User: The target is the globin domain of uncharacterized protein B0361.4 from Caenorhabditis elegans.

Target sequence: LVPSLNRLRIQQCFKAAKPSIGDAIMKRAAASRAEMRTMLSKMNEKQIECLGKQMFELITDAVENADKSEKVLTHARQLGGTYASLCPLGFRPDLFAPLADAAIAECVKLDGVHKRCETLSAWSQLFSALFTGVRDGYY

Starting minibinder: SPFSLAGLVHLLDRLGEDFGIDIDDEVVELVVALAESGVSLDRLYRIARRAGPTRFREEIRRLRRARQ

The two are predicted to dock like this:
Amino acid sequence: LVPSLNRLRIQQCFKAAKPSIGDAIMKRAAASRAEMRTMLSKMNEKQIECLGKQMFELITDAVENADKSEKVLTHARQLGGTYASLCPLGFRPDLFAPLADAAIAECVKLDGVHKRCETLSAWSQLFSALFTGVRDGYY
Amino acid sequence: SPFSLAGLVHLLDRLGEDFGIDIDDEVVELVVALAESGVSLDRLYRIARRAGPTRFREEIRRLRRARQ
Repeated sequence: LVPSLNRLRIQQCFKAAKPSIGDAIMKRAAASRAEMRTMLSKMNEKQIECLGKQMFELITDAVENADKSEKVLTHARQLGGTYASLCPLGFRPDLFAPLADAAIAECVKLDGVHKRCETLSAWSQLFSALFTGVRDGYY
Repeated sequence: SPFSLAGLVHLLDRLGEDFGIDIDDEVVELVVALAESGVSLDRLYRIARRAGPTRFREEIRRLRRARQ
């Protein structure tokens, strides 16, 4: 999914992660895009929590299994299928970009005060690969 | 533990910055394996300083073989 050094940067950074990061990602995406807010407003709190949990689980899988790209991309496609089921609530594929941007921003924050450009680049590379898989599973 | 993940990332960054070593996947895998086997990060840095960008890869290949 990413070169070995970037994988180590991600792994080191992700050690600070808590399961609540998925909820933070969803909140950030909603803050950045009105259409995301509108979709989430049609969901109850349990459903929103589930989306956050699924995002956290995909990130965790990617961090732990970065050398098993097909396994991780299969998981990404499954998440894509979940978002396809949200089309009646207003989900459209152009919302994947703000979702990926929110995920990158929240994961880079785990680097704390350092927030090094190499860490940003590593997370950006990972989420670019993951969201290719998510889009594949969406369609 | 004599090596942490943060220390390992720092070492690899310094090898590139200080000595111009190409930090490709093979170099990363060898450095990780040596650190896991108990070679100190300081020793790996000193090997890199002595060997330089053209010989470091072969030196750590040799060291890895000797420890298997």

Expert: Every structure and outcome here is a computed prediction, with nothing measured in a laboratory.

User: What does D13W do in the binder's first helix?

Expert: D13W is predicted to be damaging. Binder D13 forms salt bridges with target R9 and R116, whereas the tryptophan variant cannot be placed reliably. A bulky, neutral ring probably suits these arginines less well than a carboxylate. The starting design remains the baseline.

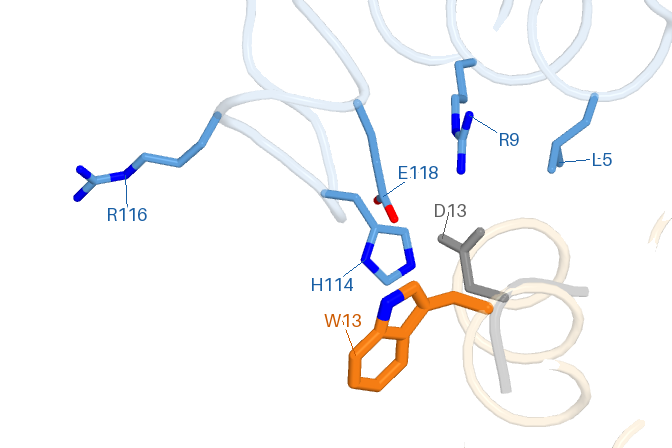
D13W beside target L5, R9, H114, R116 and E118, with the old side chain gray, the new one orange and target residues blue. These views use one predicted model apiece and draw its polar contacts as dashes; the discussion ignores those that don't recur across predictions.

User: What about D13Q at the same position?

Expert: This mutation is also predicted to be damaging and is dropped. The binding pose again becomes uncertain. Glutamine is polar and much smaller than tryptophan but cannot form salt bridges, which points to lost charge as the shared problem.

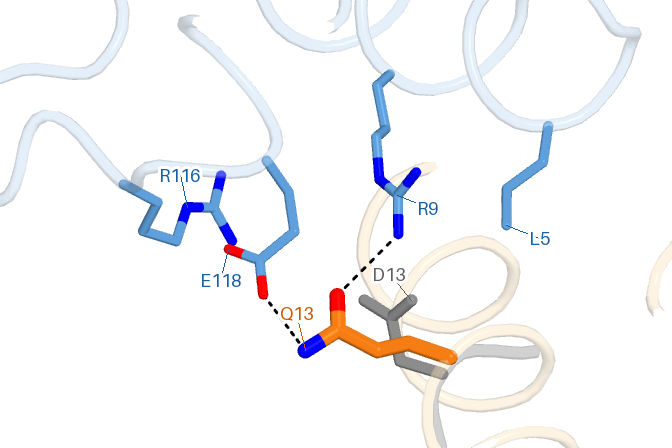
D13Q beside target L5, R9, R116 and E118.

User: How does A6N fare, earlier in that helix?

Expert: A6N is predicted to be damaging, so alanine stays. Binder A6 rests against target Q12, and with asparagine no dependable pose emerges, leaving the cause unclear.

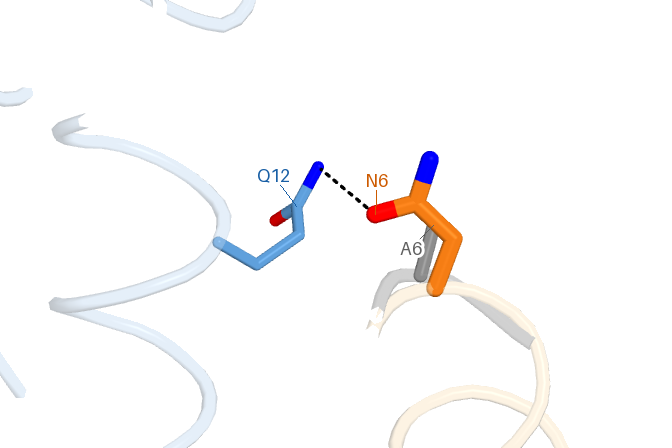
A6N beside target Q12.

User: And V32M, in the second helix?

Expert: The prediction is slightly damaging, and valine is kept. Both side chains only graze target L8, so methionine's extra reach adds no packing. The contacts do not explain the small decline.

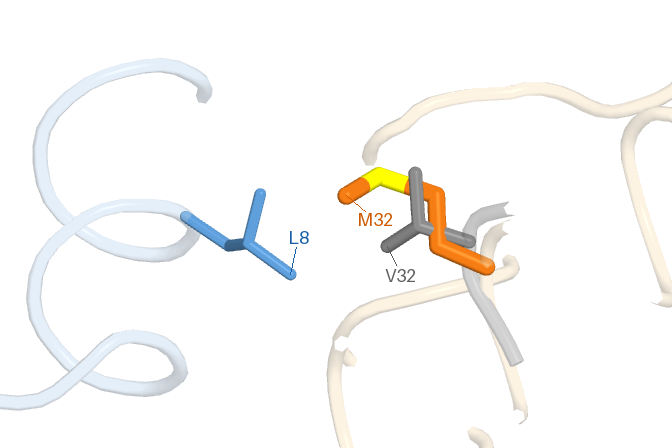
V32M beside target L8.

User: What happens with A6L, L8E, D13H and D25F together?

Expert: They are predicted to be severely damaging and are discarded. In the baseline, binder A6 and L8 lie against target Q12 and L8 respectively, binder D13 pairs with the target arginines, and binder D25 hydrogen bonds to target S4, including its backbone. The variant has no reliable placement. Removing both aspartates while putting charge into a hydrophobic contact plausibly hurts, but no single mutation can be blamed.

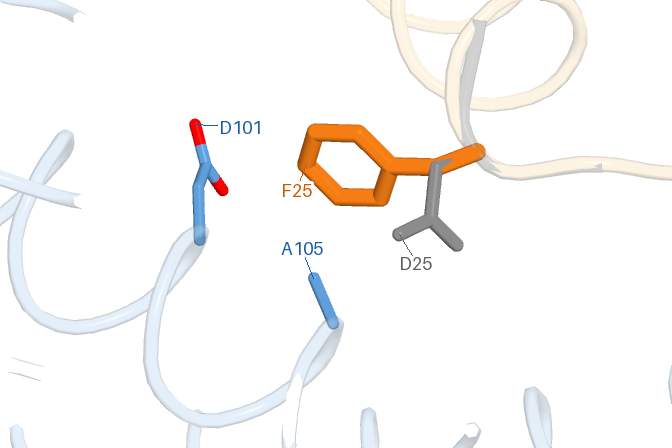
D25F with target D101 and A105, the old binder overlaid on the new pose.

User: What does I23M do, in the loop before the second helix?

Expert: I23M is predicted to be strongly advantageous and becomes the baseline. Binder I23 sits against target L5, which methionine only brushes. Elsewhere, binder E29 gains a hydrogen bond to target S4, while binder L5 loses its packing with target L8. The flexible, unbranched methionine may let the second helix settle differently, though its own contact does not explain so large a gain.

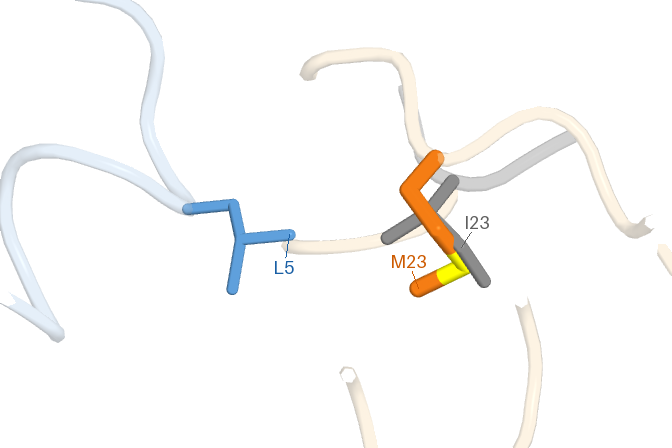
I23M beside target L5.

User: How does L5S in the binder's first helix compare?

Expert: It is predicted to be severely damaging, so leucine stays. Binder L5 lies across target Q11 and Q12, while serine offers only a backbone hydrogen bond to that Q12. Binder A6 loses its packing there too. Binder P2 and S4 now touch target Q11, and that proline also reaches target E64, but these contacts apparently cannot replace leucine's broad nonpolar surface.

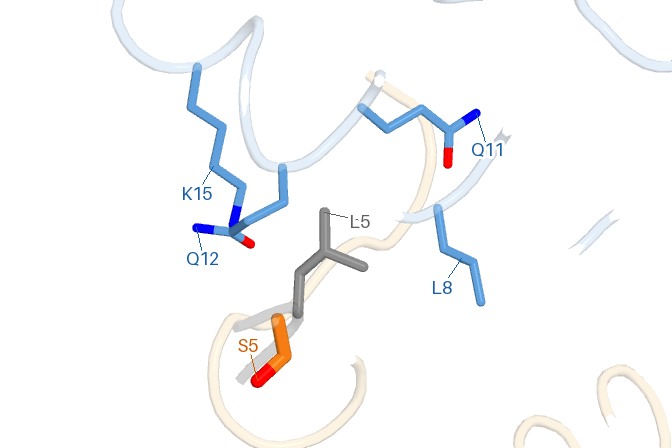
L5S beside target L8, Q11, Q12 and K15.

User: And V9I, one turn along?

Expert: V9I is predicted to be advantageous and joins the baseline. Valine packs against target L8, whereas isoleucine also reaches target R9 and Q12, suggesting that its extra carbon fills space along the target helix. Binder L5 regains target L8, and target K115 now touches binder D13 and forms a salt bridge with binder E17. Binder A6 gives up its packing against target Q12.

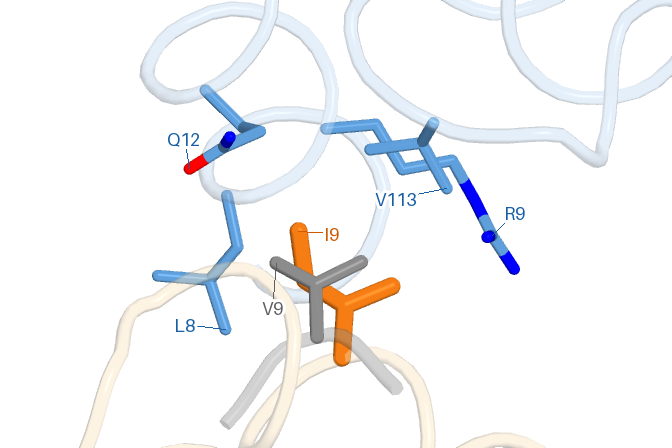
V9I beside target L8, R9, Q12 and V113.

User: What comes of R55G, in the fourth helix?

Expert: R55G is predicted to be tolerated, with essentially no change, and is not adopted. Neither residue keeps in contact with the target. A salt bridge appears between binder D13 and target K115, without evident benefit.

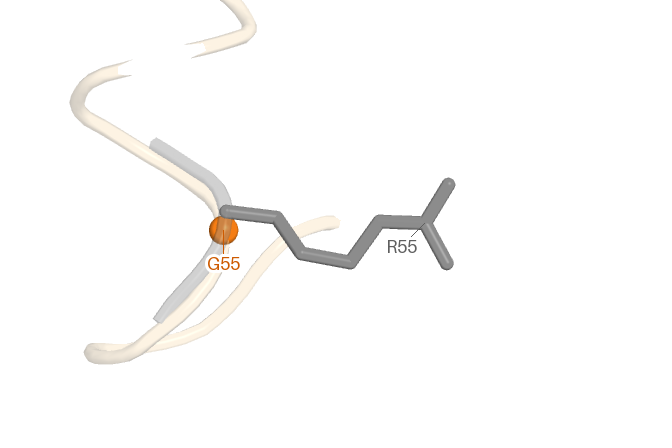
R55G, with no target residue near enough to draw.

User: What about I9N, back in the first helix?

Expert: A severely damaging effect is predicted, and isoleucine stays. Binder I9 spans target L8, R9 and Q12, but the asparagine variant has no trustworthy pose. Given that valine serves and isoleucine does better, this spot seems to need nonpolar bulk that a small amide cannot supply.

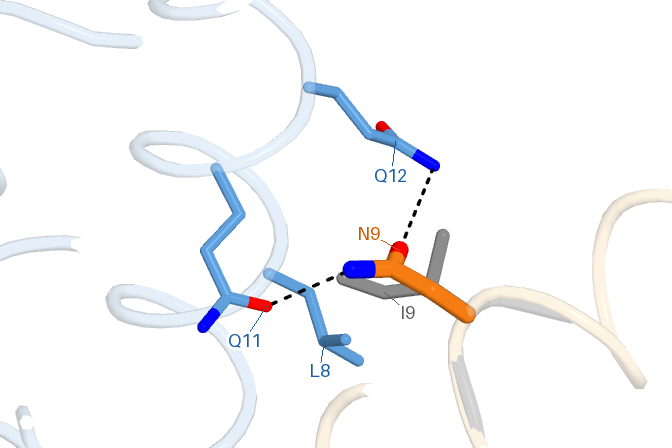
I9N with target L8, Q11 and Q12, the old binder overlaid on the new pose.

User: How does a round combining E17D, D42A, R62A and R64W turn out?

Expert: The set is predicted to be tolerated but brings no gain, so the baseline stands. Binder D17 keeps the salt bridge to target K115, suggesting that either acid can reach it. The other positions, in the third and fourth helices, have no lasting target contact before or after.

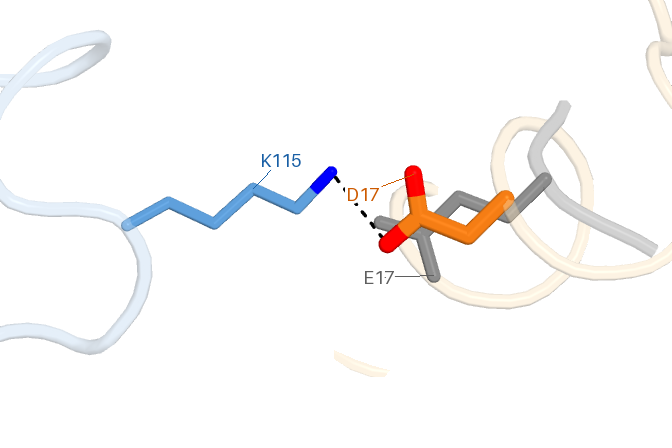
E17D beside target K115.

User: What does D13Q do on the present baseline?

Expert: Here it is predicted to be severely damaging and is again dropped. Binder D13 pairs with target R9 and leans on target K115, while glutamine instead hydrogen bonds to target E118. Binder E17 loses its salt bridge to target K115, and binder A6 and I9 pick up target V113 and H114 respectively. The charge probably helps hold the first helix in position.

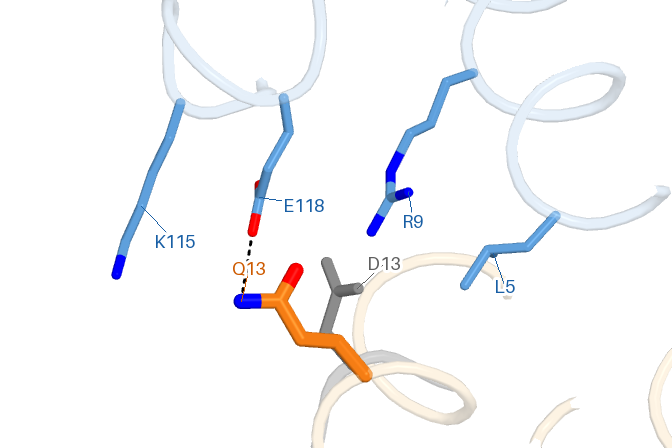
D13Q beside target L5, R9, K115 and E118.

User: And S1P, V32T, D42A and R64W together?

Expert: These are predicted to be tolerated, about level with the baseline, and are not carried forward. Binder T32 skims target L8 as valine does, and the other mutated positions make no persistent contact. Binder L8 gains packing with target L8, while binder D13 and E17 lose their contacts with target K115, changes that may offset each other.

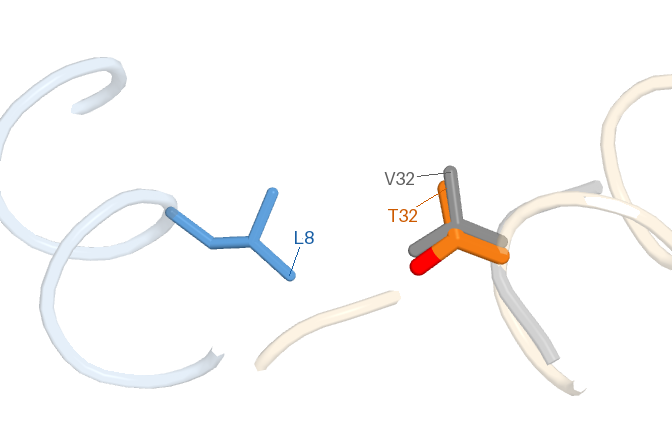
V32T beside target L8.

User: What about E17D, E29D, V32T and E58D?

Expert: This combination is predicted to be slightly advantageous, and all of it enters the baseline. Binder D17 retains the salt bridge to target K115, and binder D29 keeps glutamate's hydrogen bond to target S4 and salt bridge to target R7. Binder T32 still only grazes target L8, and binder position 58 stays out of the interface. Binder L8 gains packing against target L8. Shorter acids may hold the same partners with less flexibility, but no mutation is isolated here.

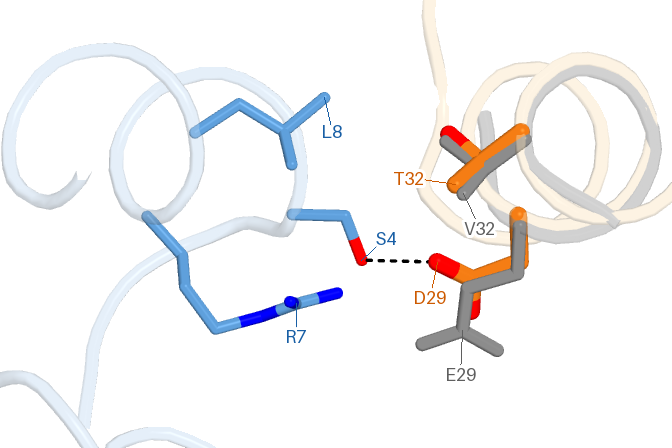
E29D and V32T beside target S4, R7 and L8.

User: How do A6Y, L12V, D25V and D29S fare?

Expert: Together they are predicted to be severely damaging and are rejected. In the baseline, binder A6's backbone hydrogen bonds to target Q12, binder L12 meets target L5, binder D25 engages target P3 and S4, and binder D29 holds target S4 and R7. The variant's placement is uncertain. Lost polar anchors, reduced hydrophobic reach or crowding by tyrosine could each contribute.

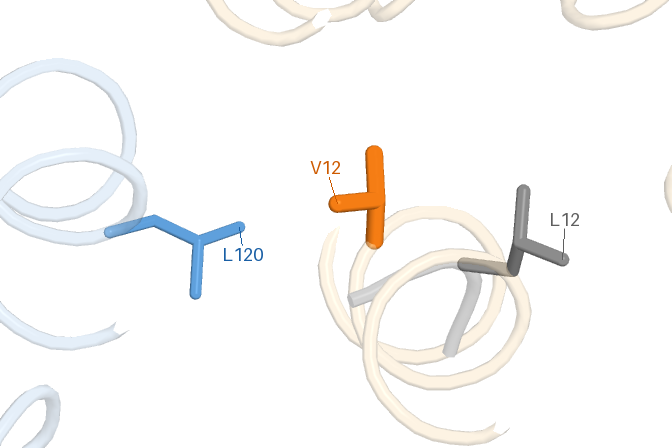
L12V with target L120, the old binder overlaid on the new pose.

User: What does P2N do, near the binder's amino terminus?

Expert: P2N is predicted to be tolerated, making no real difference, and proline stays. Neither residue engages the target steadily from this loop. Packing between binder L8 and target L8 disappears at little apparent cost.

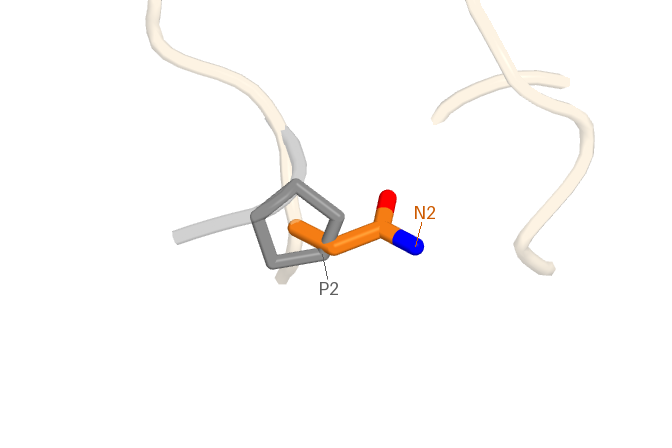
P2N, with no target residue near enough to draw.

User: And A6N on this baseline?

Expert: Now it is predicted to be tolerated, though without a gain, so it is not kept. Asparagine preserves the backbone hydrogen bond to target Q12 and adds packing there, while binder D29 loses its salt bridge to target R7. The contrast with the starting design suggests that this mutation's effect depends on the surrounding interface.

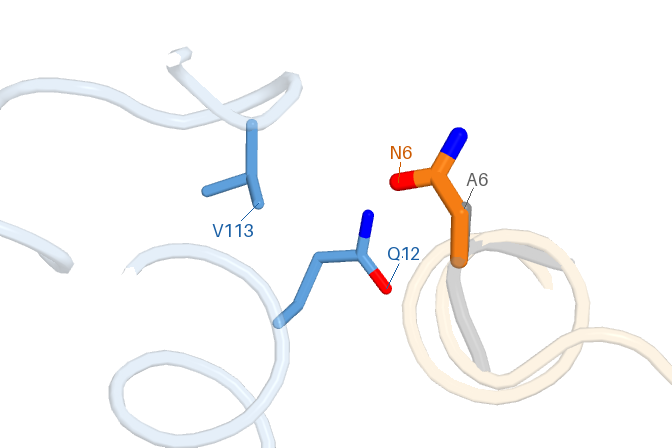
A6N beside target Q12 and V113.

User: What comes of M23L, D29E, D42A and T54R?

Expert: Predicted to be tolerated and roughly neutral, they leave the baseline unchanged. Binder M23 by now packs against target L5, as does its leucine replacement. Binder E29 keeps the bonds to target S4 and R7, and binder positions 42 and 54 make no sustained contact. Binder L5 also reaches target K15, with no net gain.

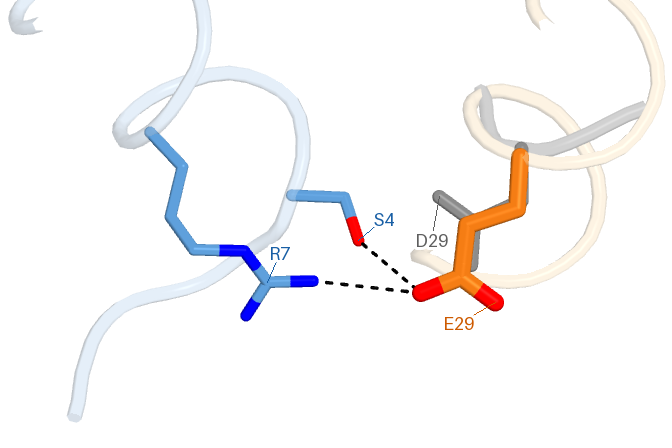
D29E beside target S4 and R7.

User: What about L8F in the binder's first helix?

Expert: L8F is predicted to be severely damaging, so leucine stays. Binder L8 sits against target L8, and the phenylalanine variant cannot be positioned with confidence. Since that contact is lost harmlessly with P2N, the likelier problem is a rigid ring crowding the interface or the binder's own core.

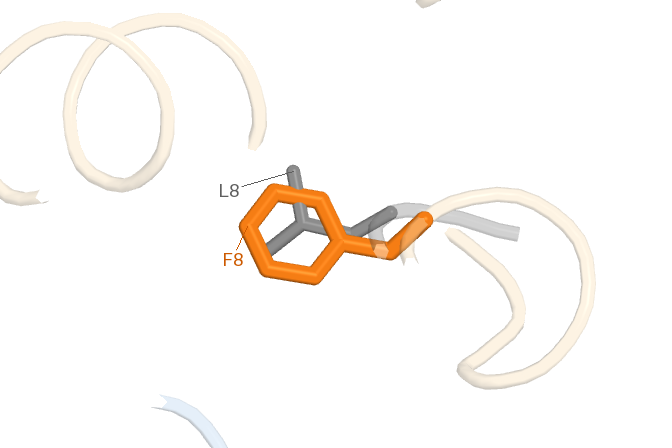
L8F, the old binder overlaid on the new pose, with no target residue near enough to draw.

User: Which design comes out best overall?

Expert: It carries V9I, E17D, I23M, E29D, V32T and E58D. It is predicted to be far better than the start, and its interface is modelled with confidence.

Final sequence: SPFSLAGLIHLLDRLGDDFGIDMDDEVVDLVTALAESGVSLDRLYRIARRAGPTRFRDEIRRLRRARQ

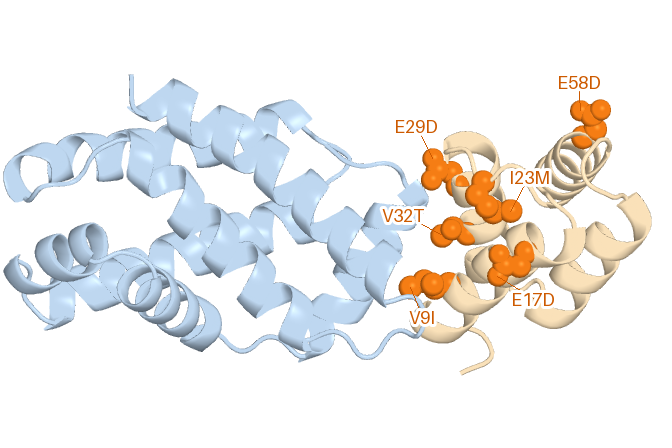
The whole final complex, with the target pale blue, the binder pale orange and side chains that differ from the start as orange spheres.

User: What does this target want from a binder?

Expert: The predictions favor an aliphatic face on the binder's first helix: L5 against target L8, Q11 and Q12, L8 against target L8, I9 across target L8, R9 and Q12, and L12 against target L5. Binder M23 and V28 also cover target L5. At binder position 23, methionine is much preferred to isoleucine, and leucine is tolerated in combination.

Around that face they favor acids: binder D13 for target R9, D17 for target K115, D25 for target S4, and D29 for target S4 and R7. The evidence is clearest for binder D13. Either acid serves at binder positions 17 and 29, while positions 12 and 25 change only in combinations and 28 is untested. Mutations away from the interface appear to matter little.

In the binder, the predictions argue against removing the charge at 13, putting small polar residues at 5 or 9, and placing phenylalanine at 8.